# Shaping a minibinder against an antitoxin

Our target was an antitoxin, possibly a single domain of it: MYDKSLVFEILSQVENSIQITLKRFEVVDDVDYFTNTSIGMEKLDSICMQLIAIGESLKNIDKITNKELLEKYPQIDWKGAKGMRDIISHHYFDIDAKEIYDVCDTKLESLLETIKLIKQEL

Our starting binder had 84 residues: SLTPEEFRENLPDFLPRLAALVAALRRYGFTDDEVGRQAFISLHNFLTMQAFKIFGDDADDAVERRRERRRARGEDDDDAAASF

Predicted complex (target, then binder):
């Protein structure tokens, strides 16, 4: 058996990371915002940092739970979510702003709701 | 929030949680680097969430405003996001 208090705490950090990302994304009306100004590029960088943190934290949850927790919630592509760290790091100077925009615009809300559900059922 | 009083109240609750996180990760055999990265995430997120309370809306409000914008655009979130 795994430490549920530890997993709950890491899930809380994932929840916080998603909320921070969504707050930073709220002013982003289109993908060109990320690349048109230095302020927009700073938003992109800070969002990328949070996406890396989410991936790292999910990998740690899988390590603690022996991959037996997250897979109970198949509505989320956990391999994709964990892989964001490697994708962003590999393409650091060639980050696809459109891909980051699409993740923020289409994936983060359902991830947040699922993290909240996992915490409730843990 | 980050009034001086509220920060003082939030910090004492956070510090033991951070210490417990570090200790638990070490017991699970995570490397010092892995423990450090998770602890950094926790600390950074705590400080950022406190700053949001001082200077802006709560993060939950941001999620709801995004839902409202998507509804206003007529977008549905269910099929274009099949993979992460």
């Amino acid at each position: 058996m795994y430490d549920k208090s530890l997993v709950f705490e890491i899930l809380s950090q994932v929840e916080n990371s998603i909320q921070i990302t969504l707050k930073r994304f709220e002013v982003v009306d289109d993908v060109d915002y990320f690349t048109n100004t230095s302020i927009g590029m700073e938003k992109l960088d800070s969002i990328c940092m949070q996406l890396i943190a989410i991936g790292e934290s999910l990998k740690n949850i899988d390590k603690i739970t022996n991959k037996e927790l997250l897979e109970k919630y198949p509505q989320i592509d956990w391999k994709g979510a964990k892989g964001m760290r490697d994708i962003i790091s590999h393409h650091y100077f060639d980050i696809d702003a459109k891909e980051i925009y699409d993740v923020c615009d289409t994936k983060l809300e359902s991830l947040l709701e699922t993290i909240k559900l996992i915490k409730q059922e843990l | 929030s980050l009034t001086p009083e509220e920060f003082r109240e939030n910090l004492p609750d956070f510090l033991p949680r951070l210490a417990a996180l570090v200790a638990a990760l070490r017991r699970y055999g995570f490397t010092d680097d892995e423990v450090g990265r998770q602890a950094f995430i926790s600390l950074h997120n705590f400080l950022t969430m406190q700053a949001f309370k001082i200077f802006g809306d709560d993060a939950d409000d941001a999620v709801e405003r995004r839902r409202e914008r998507r509804r206003a655009r007529g977008e549905d979130d269910d099929d274009a996001a099949a993979s992460f």

At the site, binder helix 1 lay against target L6 and E9, and the following loop met target N60, K63 and I64. Helix 2 ran past target Q13, S17 and I20, while helix 3 brought arginines toward target E26, D105 and E109.

All structures and binding outcomes here were computed predictions, with no measurements behind them. Each round mutated the best design so far, which we will call the template. Residues belong to the binder unless marked as the target's.

## Round 1

We began with L to A at position 25 and D to I at position 60. L25 had rested on target L6, and D60 had hydrogen-bonded to target Q19.

The pair was predicted to be harmless, and the template stayed. Both new residues only grazed those partners, but contacts gained elsewhere, including a salt bridge from R69 to target E26, may have compensated.

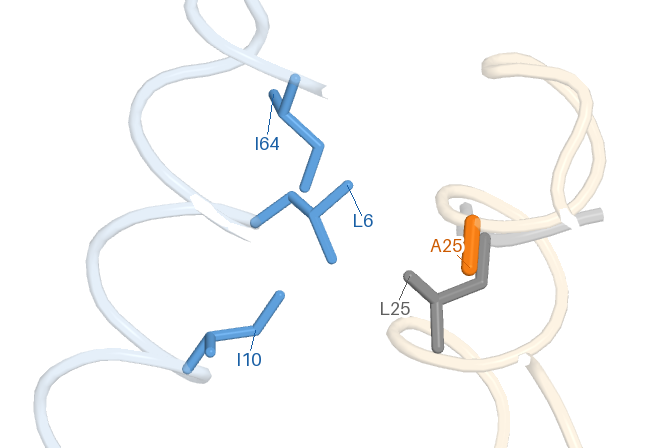
L to A at position 25 near target L6, I10 and I64, with the old side chain gray, the new one orange and target residues blue. These views use one predicted model apiece and draw its polar contacts as dashes; the text goes by what most predictions agree on, which may be fewer bonds.

## Round 2

Next came N to Q at position 45 and V to N at position 63. N45 had hydrogen-bonded to the target's S17, Q50 and Q13 backbone; V63 had touched target L22.

This variant ranked worse. The binder shifted, Q45 traded its bond with target Q50 for one with target N16, and N63 met target V27. T48 and F52 left target I20. Perhaps the longer glutamine displaced helix 2, though either mutation could have been responsible.

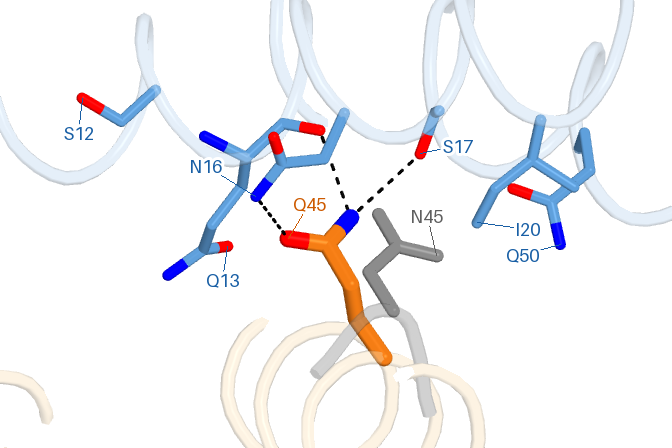
N to Q at position 45, with target Q13, N16, S17 and Q50.

## Round 3

This round combined F to Q at position 30, F to M at position 52 and R to V at position 67. F30 had covered target N60, K63 and I64, F52 had touched target I20 and K23, and R67 had paired with target E109.

The predicted effect was strongly negative. No reliable binding arrangement emerged, so lost aromatic packing and lost charge pairing remained only candidate explanations.

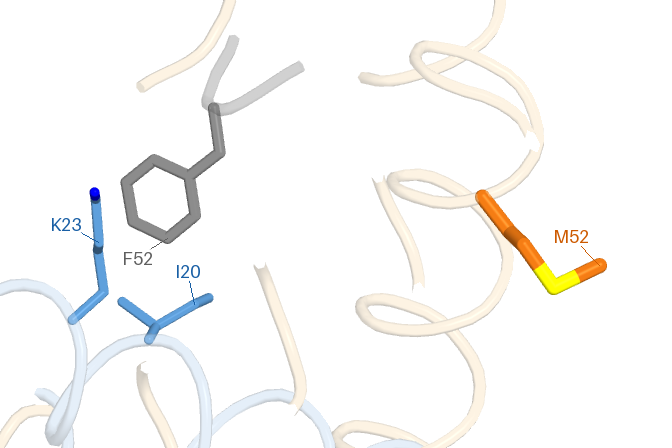
F to M at position 52, overlaid on the template's pose beside target I20 and K23.

## Round 4

A lone mutation, F to P at position 52, removed the ring lying against target I20 and K23.

Predicted binding hardly changed, and we kept the template. P52 made no lasting contact, while R27 gained a salt bridge to target D3. Although proline often disrupts helices, it seemed tolerable here, and the ring appeared dispensable.

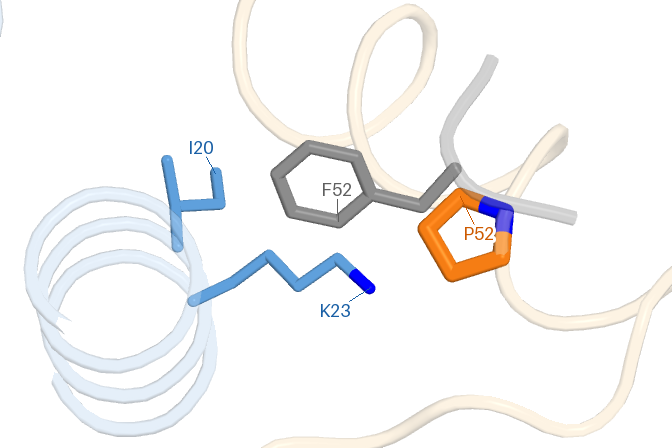
F to P at position 52, with target I20 and K23.

## Round 5

Then came F to K at position 30 and D to E at position 60. F30 had lain across target N60, K63 and I64, and D60 had bonded to target Q19.

The design was predicted to bind far worse and could not be placed with confidence. Lysine plausibly sacrificed hydrophobic packing while bringing positive charge beside target K63, but it was not tested alone.

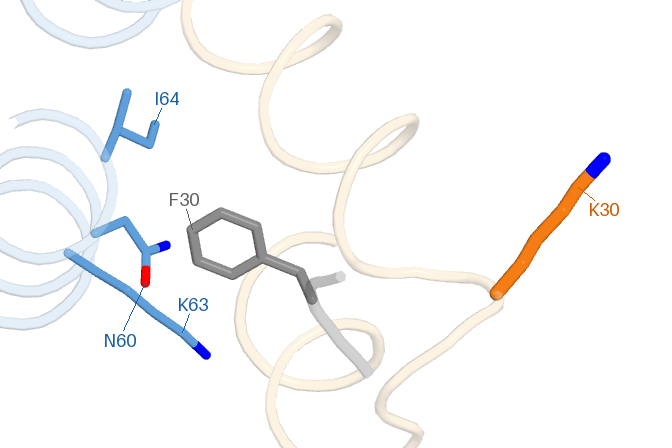
F to K at position 30, overlaid on the template's pose near target N60, K63 and I64.

## Round 6

With S to A at position 42, we removed a hydroxyl that had hydrogen-bonded to target Q13.

This was predicted to improve binding, and it became the template. A42 still nestled against target Q13, without the bond. Alanine favors helices and is cheaper to bury than serine, which may have outweighed that loss.

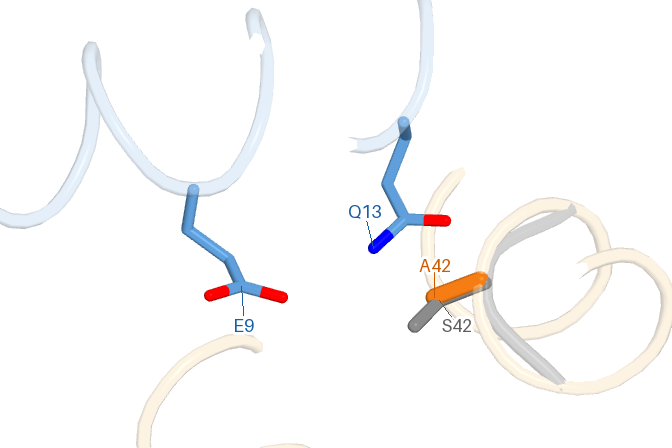
S to A at position 42, beside target E9 and Q13.

## Round 7

Here we had R to E at position 17, T to I at position 48 and R to Y at position 67. R17 had formed a salt bridge with target E9, and T48 had touched target I20; R67 had no stable partner in this template.

The combination ranked far worse. In a shifted pose, E17 faced target E9, I48 stayed on target I20 while F52 left it, and Y67 reached target T37 and I39. Turning attraction into repulsion at position 17 was a likely contributor, though not an isolated one.

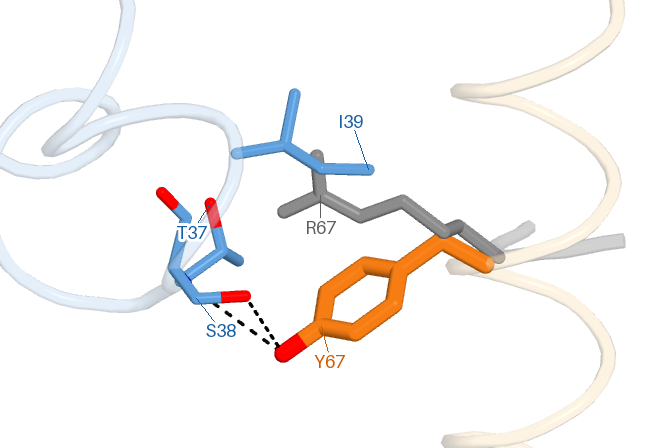
R to Y at position 67 near target T37, S38 and I39, with the old binder overlaid on the new pose.

## Round 8

We then saw Y to N at position 28 and V to A at position 63. Y28 had touched target D3, L6 and I64 and bonded to the backbone of target D3. V63 by then lacked a consistent contact.

The predicted effect was positive, and both mutations were carried forward. The binder moved, with N28 hydrogen-bonding to target D3 and touching target L6, while A63 had no regular partner. Smaller side chains may have let it settle better, but this round could not divide the credit.

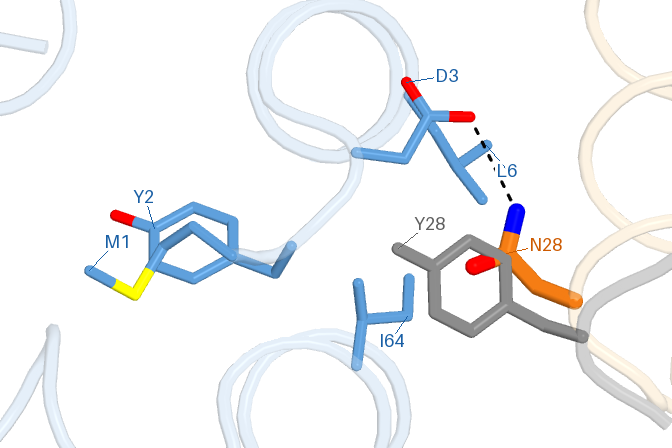
Y to N at position 28, with target D3, L6 and I64.

## Round 9

The mutations were T to S at position 48, A to S at position 63 and F to L at position 84. Of the old residues, only T48 had a steady contact in this template, with target I20.

Together they were predicted to impair binding severely. The pose changed, S48 merely brushed target I20 and R24, and F52 lost target I20. Neither S63 nor L84 engaged. Threonine's methyl group may have supported this patch, although the other mutations could also have mattered.

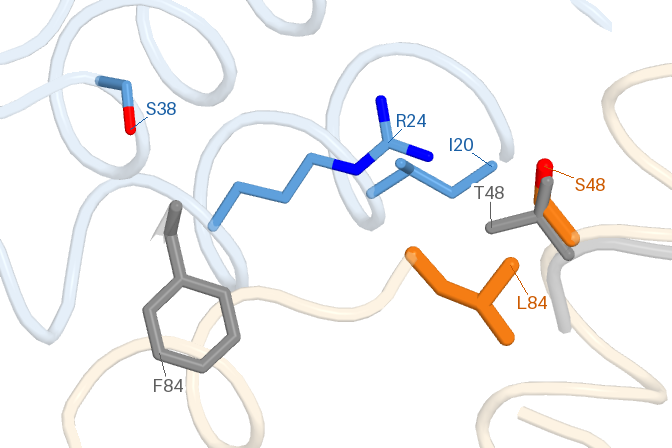
T to S at position 48 and F to L at position 84, with target I20, R24 and S38.

## Round 10

F to H at position 30 exchanged the ring resting on target N60, K63 and I64 for a smaller, more polar one.

The exchange was predicted to be harmful. H30 retained target K63 and I64 but lost target N60, and as the binder shifted, N28 gave up its bond to target D3. This surface apparently preferred phenylalanine's broader hydrophobic face.

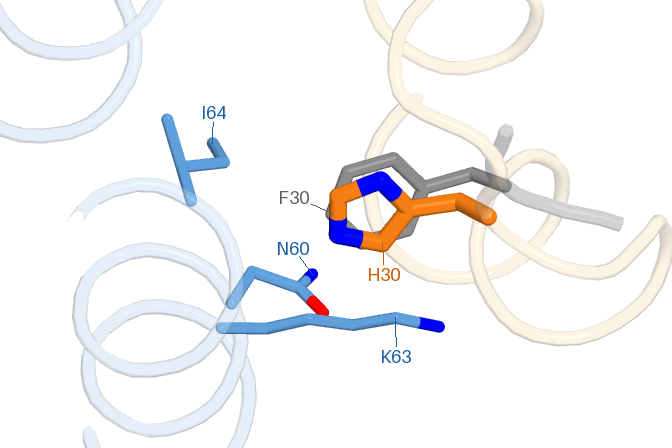
F to H at position 30, against target N60, K63 and I64.

## Round 11

This round brought E to A at position 9, D to E at position 57 and D to Q at position 60. Binder E9 had no stable contact. In this template, both aspartates had formed salt bridges with target K43, and D60 also lay against target I39 and near the like-charged target E42.

The variant was predicted to bind better and became the template. In a new pose, E57 lay on target K23 and Q60 hydrogen-bonded to target Q19. N45 gained a bond to target Q13, and A62 met target L22 and K23. Removing the charge at position 60 may have favored this seating, but the gain belonged to the whole set.

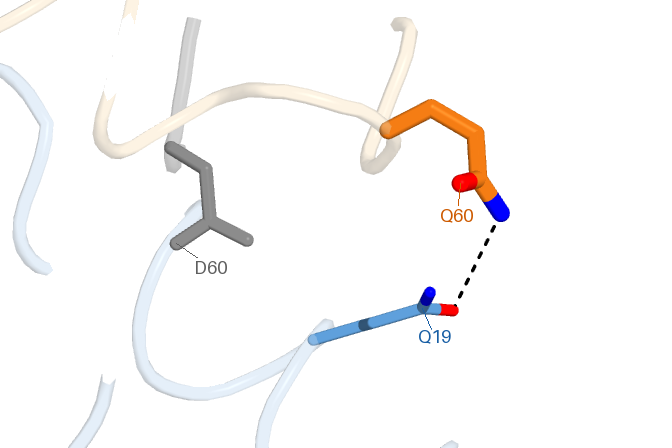
D to Q at position 60 near target Q19, with the old binder overlaid on the new pose.

## Round 12

Next were P to E at position 12 and N to Q at position 28. P12 had no regular partner; N28 had bonded to target D3 and touched target L6.

Predicted binding was worse. E12 remained unengaged and Q28 kept only target L6, while bonds from N45 to target Q13 and from Q60 to target Q19 were lost. Replacing proline might have altered helix 1, though the contacts did not establish a cause.

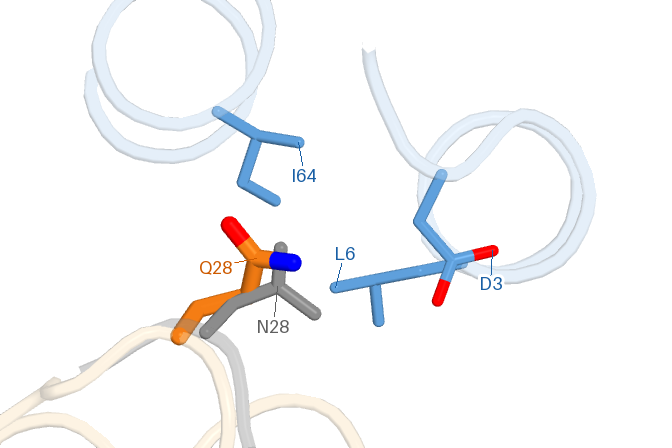
N to Q at position 28, near target D3, L6 and I64.

## Round 13

A to V at position 63 came with E to R at position 64. A63 had sat against target L22 and E109, whereas E64 had no lasting contact.

The pair was predicted to impair binding. V63 touched target L22 and L112, R64 found no partner, and Q60 lost its bond to target Q19. Valine's extra bulk may have nudged the neighboring loop, although the charge reversal could have contributed.

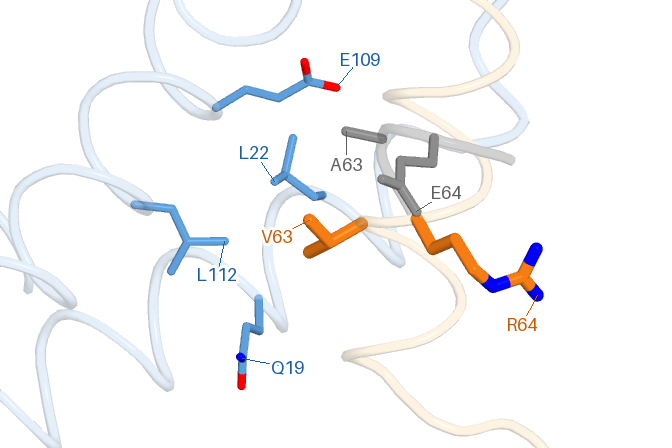
A to V at position 63 and E to R at position 64, with target Q19, L22, E109 and L112.

## Round 14

We moved to N to Q at position 28, F to N at position 55 and D to S at position 58. N28 had engaged target D3 and L6, F55 had no steady partner, and D58 had skimmed target K23.

The predicted effect was neutral, so the template stood. Q28 kept target L6, while N55 and S58 only grazed target Q19 and K23, respectively. F52 lost its packing, but new contacts, such as H44 against target M49, may have balanced the losses.

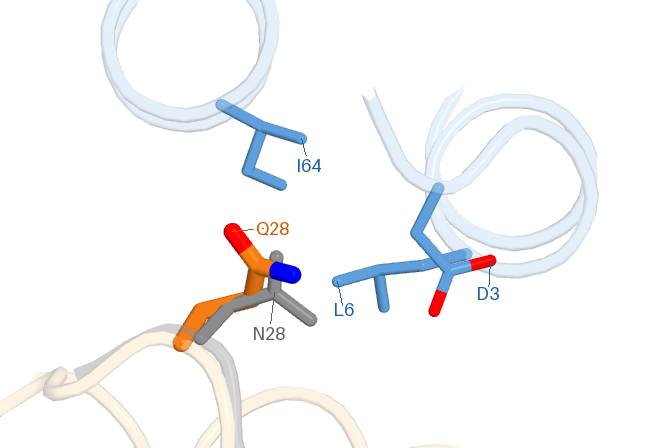
N to Q at position 28, shown with target D3, L6 and I64.

## Round 15

Here K to A at position 53 accompanied A to V at position 63. K53 had no consistent contact, and A63 had touched target L22 and E109.

This design ranked far below the template. Neither new residue held a contact, and A62 came away from target L22 and E26. That suggested helix 3 was less well seated, without showing which mutation was responsible.

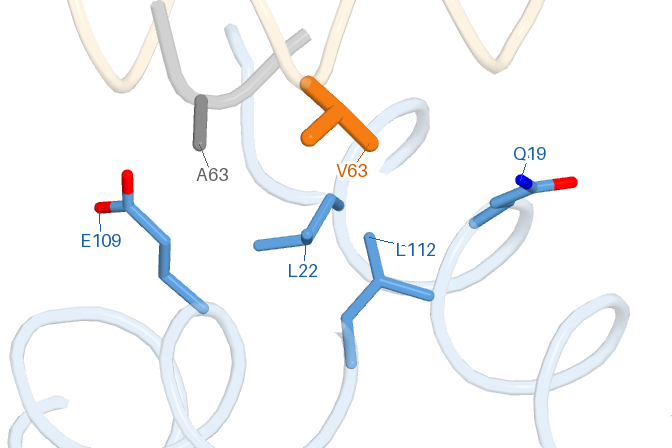
A to V at position 63, near target Q19, L22, E109 and L112.

## Round 16

Now A to V at position 63 came alone, enlarging the side chain that had rested on target L22 and E109.

It was predicted to be very harmful. V63 had no stable partner, and A62, Q60 and R66 lost contacts with target L22, Q19 and E26, respectively. Branched valine probably fitted this close approach, and the helix itself, less well than alanine. That was consistent with rounds 13 and 15, although the milder loss in round 13 showed that context mattered.

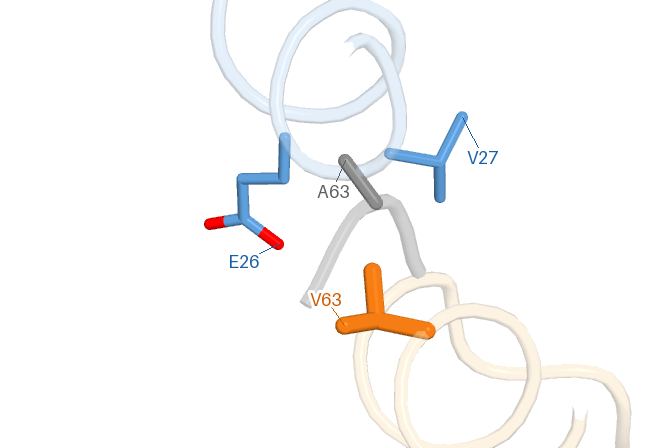
A to V at position 63 near target E26 and V27, with the old binder overlaid on the new pose.

## Round 17

On its own, N to Q at position 28 lengthened the amide that had bonded to target D3 and touched target L6.

The mutation was predicted to be harmless, but was not adopted. Q28 stayed on target L6 and dropped the hydrogen bond, so that bond seemed to matter little. The loss in round 12 therefore pointed toward position 12, or toward the combination.

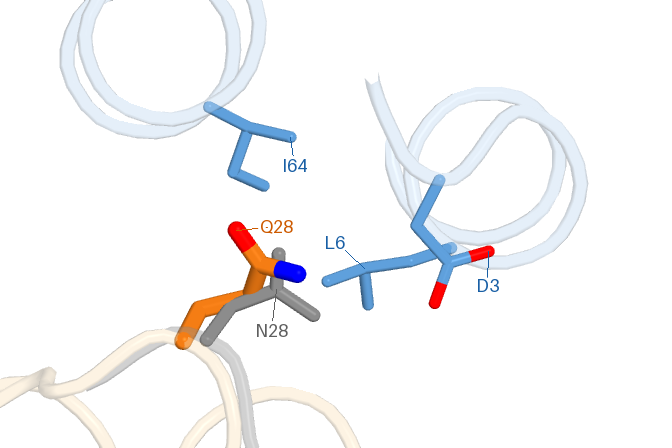
N to Q at position 28, beside target D3, L6 and I64.

## Round 18

N to Q at position 28 was then paired with F to N at position 55. N28 had contacted target D3 and L6; F55 had no regular partner.

The pair ranked worse. Q28 touched target L6 and I64, and N55 stayed unengaged. Q60 lost its bond to target Q19, and A63 left target L22 and E109. Since Q28 alone was tolerated, F55 may have supported the nearby loop, but the contacts did not explain why adding S58 in round 14 avoided the loss.

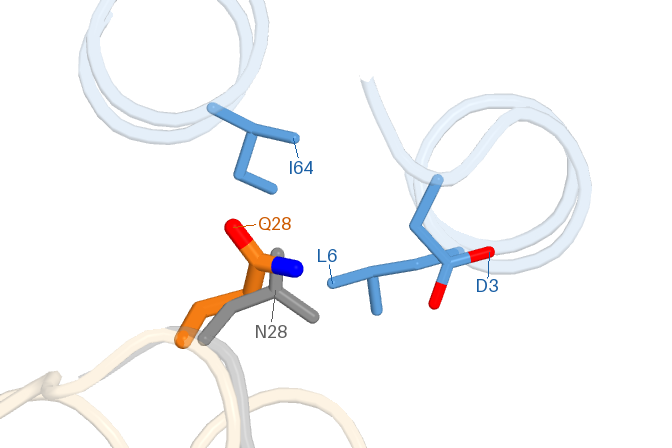
Target D3, L6 and I64 around N to Q at binder position 28.

## Round 19

This round joined R to L at position 17, F to V at position 30 and E to N at position 57. R17 had paired with target E9, F30 had covered target N60, K63 and I64, and E57 had leaned on target K23.

The variant was predicted to bind much worse, and no dependable pose emerged. Losing both a salt bridge and an aromatic anchor was a plausible cause, though the mutations could not be separated.

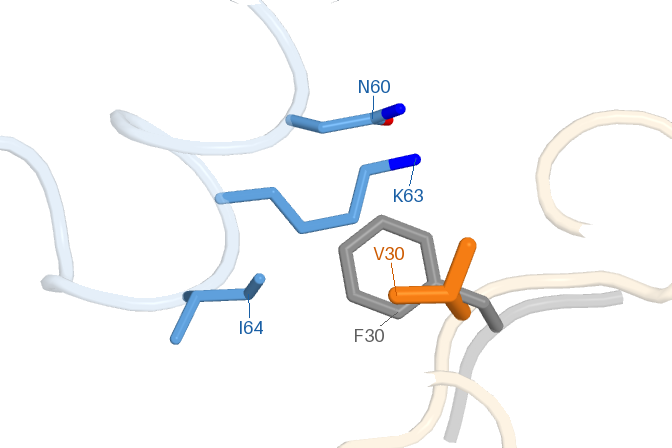
F to V at position 30, overlaid on the template's pose near target N60, K63 and I64.

## What this target wanted

The best design was the template from round 11: SLTPEEFRANLPDFLPRLAALVAALRRNGFTDDEVGRQAFIALHNFLTMQAFKIFGEDAQDAAERRRERRRARGEDDDDAAASF

It carried A9, N28, A42, E57, Q60 and A63, and was predicted to bind far better than the start, with a confidently modelled interface.

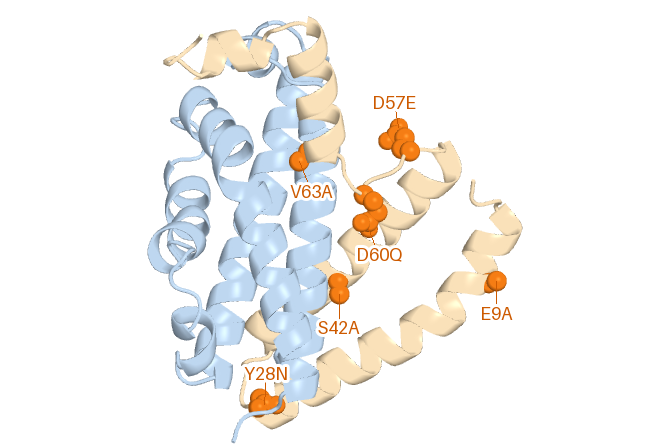
The final complex, with the target pale blue, the binder pale orange and side chains that differ from the start as orange spheres.

The predictions favored phenylalanine at position 30, against target N60, K63 and I64. Every design that replaced it ranked lower, though only histidine was tested alone. They also favored alanine at two close approaches: over serine at position 42, beside target Q13, and over valine at position 63, beside target L22 and E109.

Evidence from combined mutations more tentatively favored arginine at 17 opposite target E9, asparagine at 45 among target Q13, S17 and Q50, threonine at 48 on target I20, and neutral glutamine at 60 beside target Q19. Helix 3's arginines paired with target E26, D29, D105 and E109, although most were never varied. Position 28 accepted either amide, and position 52 tolerated losing its ring in the starting design.

The predictions argued against a smaller or more polar residue at 30, valine at 63, and probably an acid facing target E9. Overall, they favored close packing and matched charges over preserving every hydrogen bond.